# Side-chain and backbone contacts between a nanobody and a GCN5-related N-acetyltransferase

The site on this bacterial GCN5-related N-acetyltransferase posed a mixed chemical problem. Acidic side chains lay among aromatic and aliphatic ones, so a binder had to cover nonpolar surface while providing partners for the polar groups it shielded from water.

Target sequence: MPLTWREATAADLPLLAEWNHQLIRDEGHRNAMTVPELIERMQGWLRAEYQAIVFCAAGEPVAYALYRHDDESLYLRQFFVRRDRRRLGLGRAAITALRHEIWPQETRLTLDVLCGNTAGIAFWHAVGYRDYCLTLEIPPA

Starting nanobody (VHH): QVQLQESGGGLVQPGGSLRLSCAASGTISSLYYVGWYRQAPGKERELVASISRSGSTLYAESVEGRFTISRDNVKNTLYLQMNSLKPEDTAMYYCRDIGRNSWGQGTQVTVSS

A model of the two together, with the target as the first chain:
């Protein structure tokens, strides 16, 4: 069944926030926000500079992408494939749709991935991203 | 960096037809993911129809079967053919380049007897 897609609406916020909560755990982020707090943040982002695309298979939501336009790049902040639909090629298909059908081709594409997320890094390399720079930190005392 | 200009709005009787056009200009190579939105008085702006670069379409349930979105990639122009118009279709209609998140200024469609 081919992927279809649509721009997210306010009706999608509970679903996207629940998926964002799962994404935070999947990637090991140090974010303790609850689903209601994630709804509020997502709503604020979508009212401002962010856009979200919901991907569907057979009429059922299966993934989303949250991104924004910067001056010279398009920054992908979140990307999540439903846990029970993984390893079916949906992630690659969704990125292909973004790159070839949705996003303007003249735009530089960027994202961040945690250094310890080796599976995520491998995925992003496979879909065409390459390393550009490193963010280094001195953690607070 | 893209400018969008809608045209083709107006006053029409119920059951009538209108064709909206959206001309894109600016420093762009082509349109990618584009669509029509509408906003009725006192309501939120809502998607009417969208079309991808390759021509895949999506319609709101309220307009499916009556409206047809299309695009001309040579002219960088987006169209909305609106048939069997109803009073509830009355709204300001906006063209949007979804991929660049840019909006047109809108064209009014009014359906009344």
């Amino acid at each position: 069944m081919p992927l279809t897609w649509r721009e997210a609406t306010a009706a999608d916020l509970p679903l996207l926030a629940e998926w964002n909560h799962q994404l935070i755990r999947d990637e090991g982020h140090r974010n303790a926000m609850t689903v209601p707090e994630l709804i509020e943040r997502m709503q604020g982002w979508l009212r401002a500079e962010y856009q979200a695309i919901v991907f569907c298979a057979a009429g059922e939501p299966v993934a989303y992408a949250l991104y924004r336009h910067d001056d010279e790049s398009l920054y992908l902040r979140q990307f999540f494939v439903r846990r029970d639909r993984r390893r079916l090629g949906l992630g690659r298909a969704a990125i292909t749709a973004l790159r070839h059908e949705i996003w303007p081709q003249e735009t530089r594409l960027t994202l961040d991935v945690l250094c310890g997320n080796t599976a995520g890094i491998a995925f992003w390399h496979a879909v065409g991203y390459r390393d550009y720079c490193l963010t280094l930190e001195i953690p607070p005392a | 960096q893209v400018q969008l200009q809608e045209s083709g709005g107006g006053l029409v009787q119920p059951g009538g037809s209108l064709r909206l056009s959206c001309a894109a200009s600016g420093t762009i190579s082509s349109l990618y993911y584009v669509g029509w939105y509408r906003q009725a008085p006192g309501k939120e702006r809502e998607l009417v129809a969208s079309i991808s670069r390759s021509g895949s379409t999506l319609y709101a349930e309220s307009v499916e079967g009556r409206f047809t979105i299309s695009r001309d990639n040579v002219k960088n122009t987006l169209y909305l053919q609106m048939n069997s118009l109803k009073p509830e279709d009355t709204a300001m209609y906006y063209c949007r380049d979804i991929g660049r998140n840019s909006w047109g200024q809108g064209t009014q469609v009014t359906v009344s007897s």

All structures and outcomes came from computational prediction, and none was confirmed by experiment. Residues were numbered sequentially along each chain, without an antibody numbering scheme. Each nanobody variant was built on and compared with the incumbent, the best design up to that point.

## p.Tyr33Phe/p.Ser52Tyr

The variant p.Tyr33Phe/p.Ser52Tyr ranked far lower than the starting design. Originally, Tyr33 in CDR1 rested against target Trp5 and Ile102, and Ser52 in CDR2 also met Trp5. The variant could not be placed reliably, leaving the effects of the lost hydroxyl at 33 and the added ring at 52 unresolved.

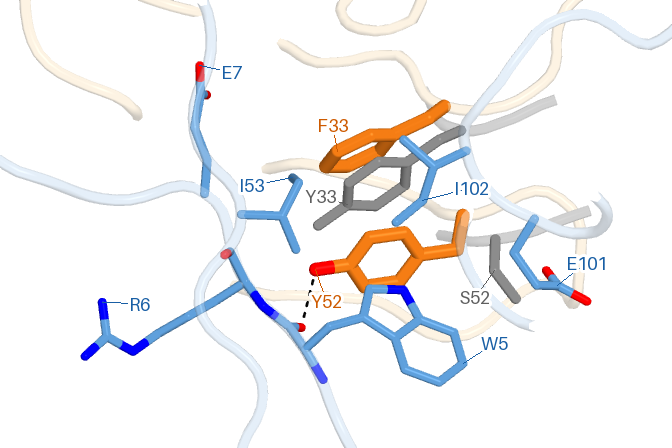
The p.Tyr33Phe/p.Ser52Tyr sites, with old side chains gray, new ones orange, and target residues including Trp5 and Ile102 blue. Here and below, any dashes link polar atoms that lie close in one sampled model; the text goes by what most predictions agree on, which may be fewer bonds.

## p.Tyr32Phe/p.Ser54Asp

Predicted affinity decreased sharply with p.Tyr32Phe/p.Ser54Asp. Tyr32 in CDR1 had hydrogen-bonded to target Gln105, and Ser54 in CDR2 to target Glu101. No dependable binding mode emerged. Repulsion between aspartate and Glu101 was a plausible cause, although neither mutation was isolated here.

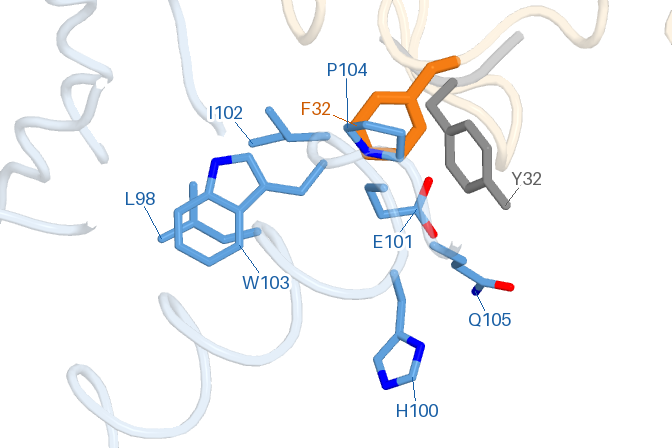
The p.Tyr32Phe mutation superimposed on the earlier pose, near target Trp103, Pro104 and Gln105.

## p.Ser52His

On its own, p.Ser52His was predicted to be severely damaging. Serine had fitted against target Trp5, whereas the histidine variant had no well-defined placement, suggesting too little room for a ring.

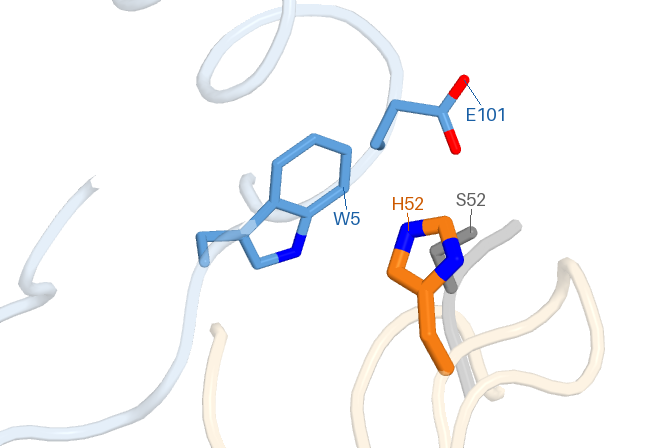
The p.Ser52His site with target Trp5 and Glu101.

## p.Ser52Thr

The mutation p.Ser52Thr was predicted to be tolerated, and the starting design remained the incumbent. Threonine preserved the contact with target Trp5 and added a hydrogen bond to target Glu101. An extra methyl group apparently fitted, but the new bond brought no clear net benefit.

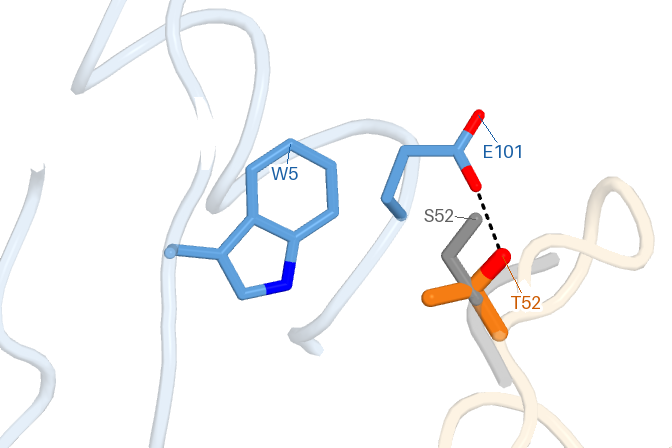
Target Trp5 and Glu101 beside p.Ser52Thr.

## p.Ile28Gly/p.Ser52Gly

The modelled interface improved with p.Ile28Gly/p.Ser52Gly, which became the incumbent. In CDR1, Ile28 had lacked a persistent target contact, while Gly28 grazed target Glu106. Gly52 only brushed target Trp5 and Glu101, and binder Tyr32 lost a hydrogen bond to target Gln105. These contacts did not explain the gain, and neither glycine could be credited separately.

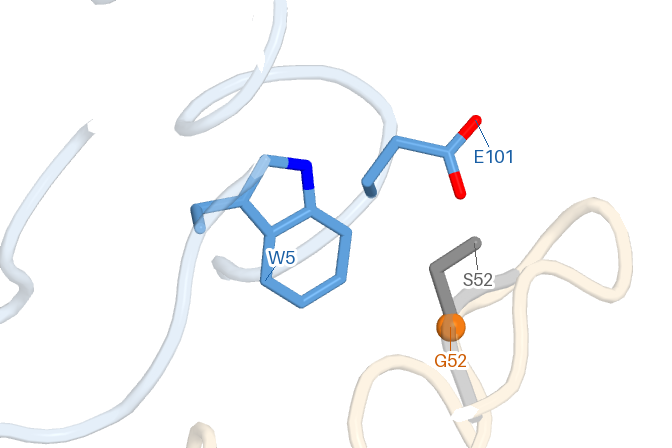
The p.Ser52Gly site with target Trp5 and Glu101.

## p.Tyr33Leu/p.Arg100Leu

The p.Tyr33Leu/p.Arg100Leu variant was predicted to bind much worse. In the incumbent, Tyr33 contacted target Trp5, Ile53 and Ile102, while Arg100 in CDR3 lay against target Pro104 and formed a salt bridge with Glu106. Leucine could not supply that charge, but paired mutations and an uncertain pose left the cause open.

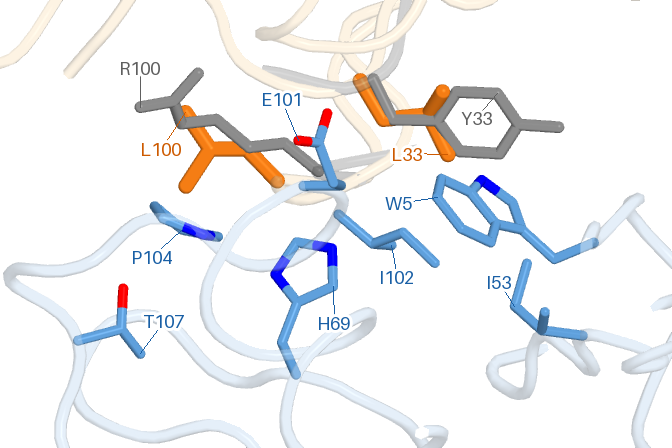
The p.Tyr33Leu/p.Arg100Leu sites with target Trp5, Ile53, Ile102 and Pro104.

## p.Ser54Lys/p.Ile98Pro

With p.Ser54Lys/p.Ile98Pro, the design ranked far lower. Ser54 had engaged target Glu101 through both backbone and side chain, and the backbone of Ile98 in CDR3 had hydrogen-bonded to target Gln51. Lysine's length or proline's constrained backbone may have disrupted these bonds, though no trustworthy pose was available to check.

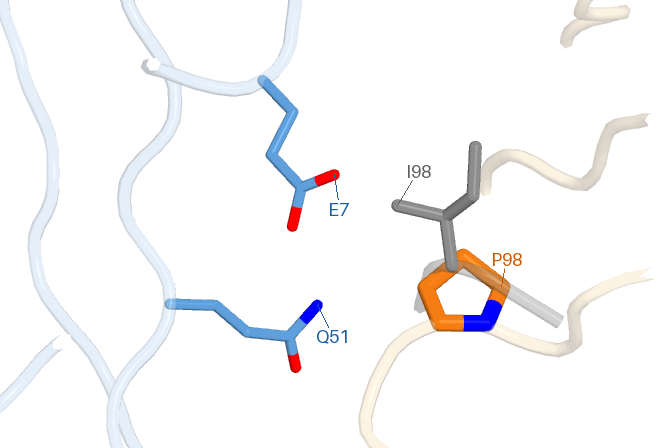
The p.Ile98Pro mutation overlaid on the earlier pose, with target Glu7 and Gln51.

## p.Tyr32Phe/p.Ile98His

Predicted affinity decreased with p.Tyr32Phe/p.Ile98His. Phe32 still lay along target Trp103, Pro104 and Gln105 but lacked tyrosine's hydrogen bond to the Gln105 backbone. His98 kept the backbone bond to target Gln51 and both touched and hydrogen-bonded to target Glu7. Binder Arg53 gained a main-chain bond with target Glu101, and binder Ser56 a contact with target Trp5, yet these additions did not compensate.

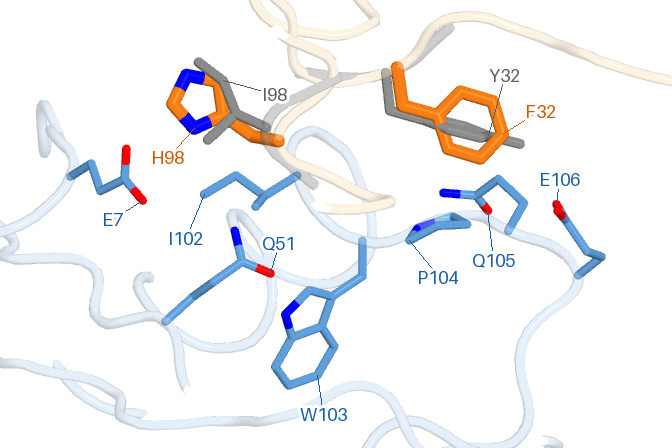
The p.Tyr32Phe/p.Ile98His sites with target Glu7, Gln51, Trp103 and Gln105.

## p.Tyr32Phe

Alone, p.Tyr32Phe was also predicted to bind worse. The ring stayed against target Pro104 and Gln105, but the Trp103 contact and the bond to the Gln105 backbone disappeared. This isolated the hydroxyl's contribution, which probably included anchoring the ring along the target loop.

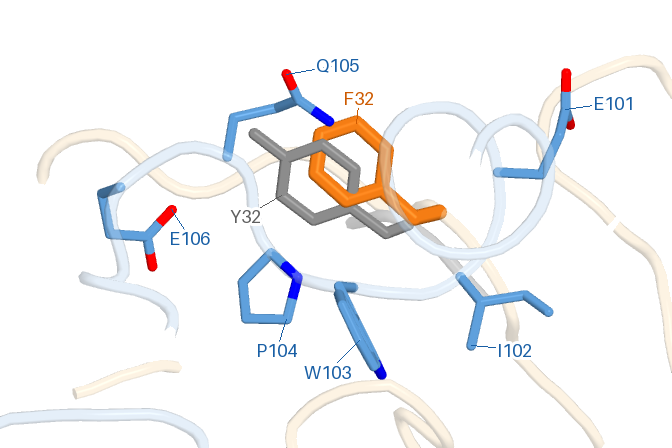
The p.Tyr32Phe site with target Trp103, Pro104 and Gln105.

## p.Tyr33Gly

The mutation p.Tyr33Gly was predicted to be highly advantageous and was carried forward. Tyrosine's contacts with target Trp5, Ile53 and Ile102 gave way to hydrogen bonds between the Gly33 backbone and the backbones of the target's helical Glu101 and Ile102. Binder Tyr32 gained contact with Ile102 and a hydrogen bond to target Glu106, while binder Arg53 gained a main-chain bond with Glu101. Despite its nonpolar contacts, the ring had probably held the chains apart; glycine's flexibility may also have helped them pair.

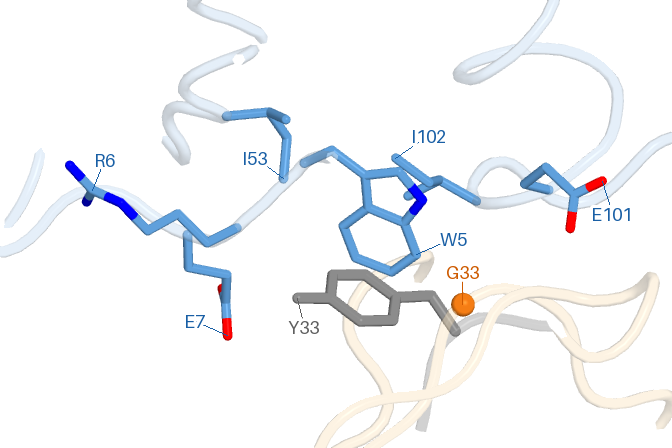
The p.Tyr33Gly site with target Trp5, Ile53, Glu101 and Ile102.

## p.Ser56Ala/p.Arg96Met

The modelled interface deteriorated markedly with p.Ser56Ala/p.Arg96Met. Ala56 in CDR2 lost serine's glancing contacts with target Trp5 and Glu101. Met96 in CDR3 touched target Glu7 but could not reproduce arginine's salt bridge, and binder Tyr32 lost its bond to target Glu106. New contacts elsewhere, including binder Ser50 against Trp5, did not offset what was plausibly the cost of a broken charge pair.

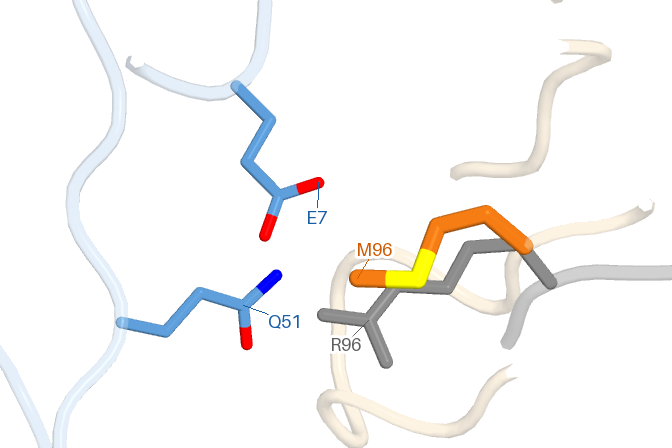
The p.Arg96Met site with target Glu7 and Gln51.

## p.Ile51Met/p.Arg96Tyr

A large decrease in predicted affinity followed p.Ile51Met/p.Arg96Tyr. Position 51 in CDR2 only skimmed target Trp5 with either side chain. Tyr96 hydrogen-bonded to target Gln51 instead of pairing with Glu7, and binder Tyr32 again lost its bond to target Glu106. Both arginine replacements thus pointed to the salt bridge, although neither was tested alone.

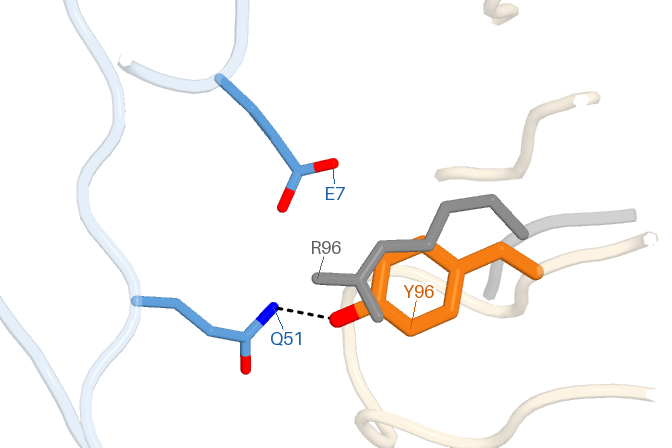
Target Glu7 and Gln51 beside p.Arg96Tyr.

## p.Arg53Tyr

The ranking was essentially unchanged by p.Arg53Tyr, which was not retained. This CDR2 position lost its hydrogen bond to the backbone of target His100 but kept its packing and backbone bonds with target Glu101. In CDR3, a backbone bond from Gly99 to target His69 gave way to one from Ile98 to target Tyr67. Arginine's charge therefore seemed dispensable at position 53.

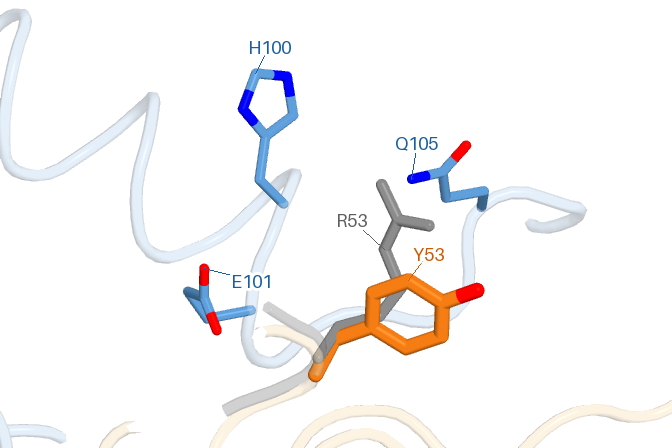
The p.Arg53Tyr site with target His100, Glu101 and Gln105.

## p.Gly33Tyr/p.Gly55Arg

The p.Gly33Tyr/p.Gly55Arg variant was predicted to bind far worse. Tyr33 returned to target Trp5, Ile53 and Ile102, while the backbone pairing at 33 and the accompanying gains at binder Tyr32 and Arg53 vanished. Arg55 in CDR2 found no lasting partner where glycine had grazed target Glu101. The reversal supported obstruction by the ring, without excluding a cost from Arg55.

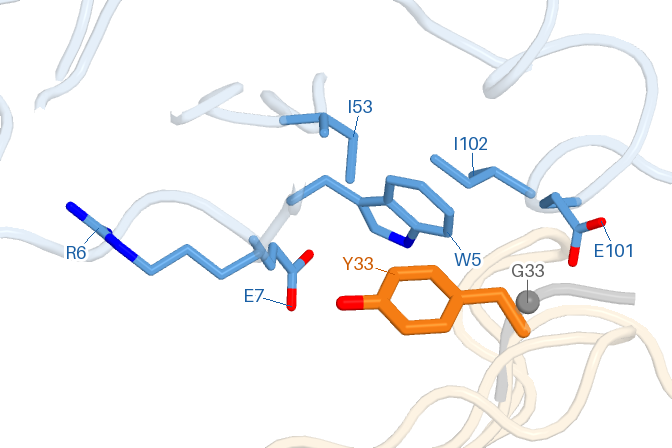
The p.Gly33Tyr site with target Trp5, Ile53, Glu101 and Ile102.

## p.Leu58Met/p.Asn101Asp

The combination p.Leu58Met/p.Asn101Asp ranked lower. Binder position 58 in CDR2 still contacted target Arg6, and binder position 101 in CDR3 still contacted target Gln51, so the contacts offered no clear explanation. Added negative charge may have suited this glutamate-bearing surface poorly.

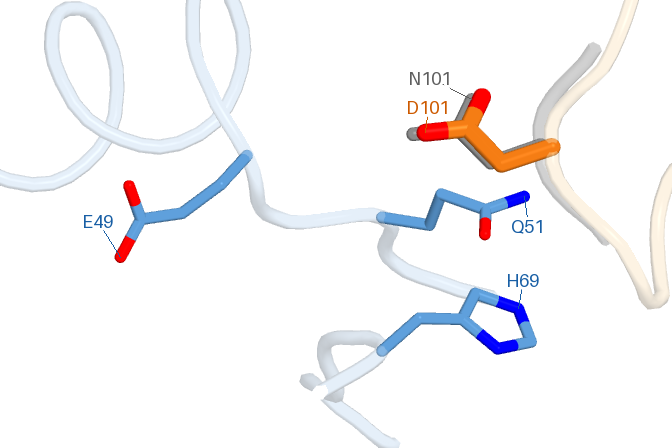
The p.Asn101Asp site with target Glu49, Gln51 and His69.

## p.Arg53Thr/p.Ser56Leu

Together, p.Arg53Thr/p.Ser56Leu were predicted to be strongly damaging. Thr53 maintained arginine's interactions with target His100 and Glu101 and added a bond to the Glu101 backbone. Leu56, like serine, lightly touched target Trp5 and Glu101, and also reached Leu3. These small changes did not account for the large decline.

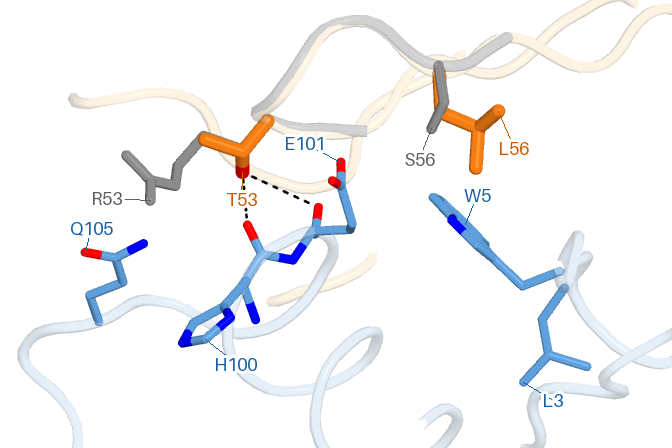
The p.Arg53Thr/p.Ser56Leu sites with target Leu3, Trp5, His100 and Glu101.

## The resulting design and the site's preferences

The best design overall carried p.Ile28Gly/p.Tyr33Gly/p.Ser52Gly. It ranked far higher than the start, and its interface was predicted with moderate confidence.

Final sequence: QVQLQESGGGLVQPGGSLRLSCAASGTGSSLYGVGWYRQAPGKERELVASIGRSGSTLYAESVEGRFTISRDNVKNTLYLQMNSLKPEDTAMYYCRDIGRNSWGQGTQVTVSS

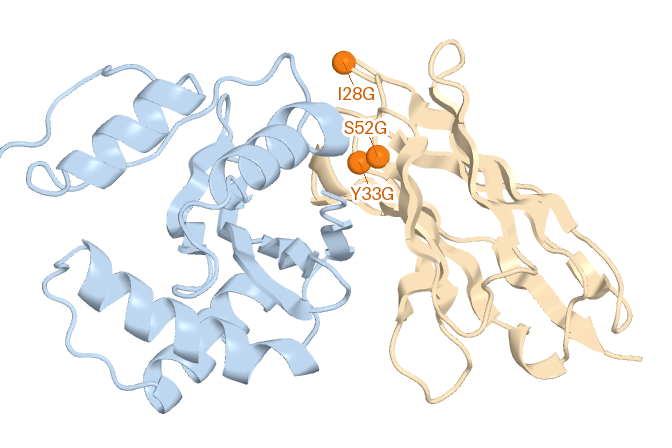
The whole final complex, with the target pale blue, the binder pale orange, and side chains differing from the start as orange spheres.

The predictions favored close backbone contact with target Glu101 and Ile102, made by glycine at binder position 33 and supported by Arg53 and Ser54. Position 53 also accepted tyrosine, and position 52 appeared to suit small residues. Along the target loop from Trp103 to Glu106, binder position 32 preferred tyrosine, with its hydroxyl, to phenylalanine.

Paired mutations suggested keeping positive charges at binder Arg96 and Arg100, opposite target Glu7 and Glu106. Framework Tyr37 also hydrogen-bonded to Glu7, while binder Leu58, Ile98, Gly99 and Asn101 engaged the target's strands.

The predictions argued against rings at binder positions 33 and 52 and against removing the Tyr32 hydroxyl. Less directly, they disfavored charged residues at 54, proline at 98 and aspartate at 101. They rewarded room for the backbones to meet, even at the expense of aromatic packing.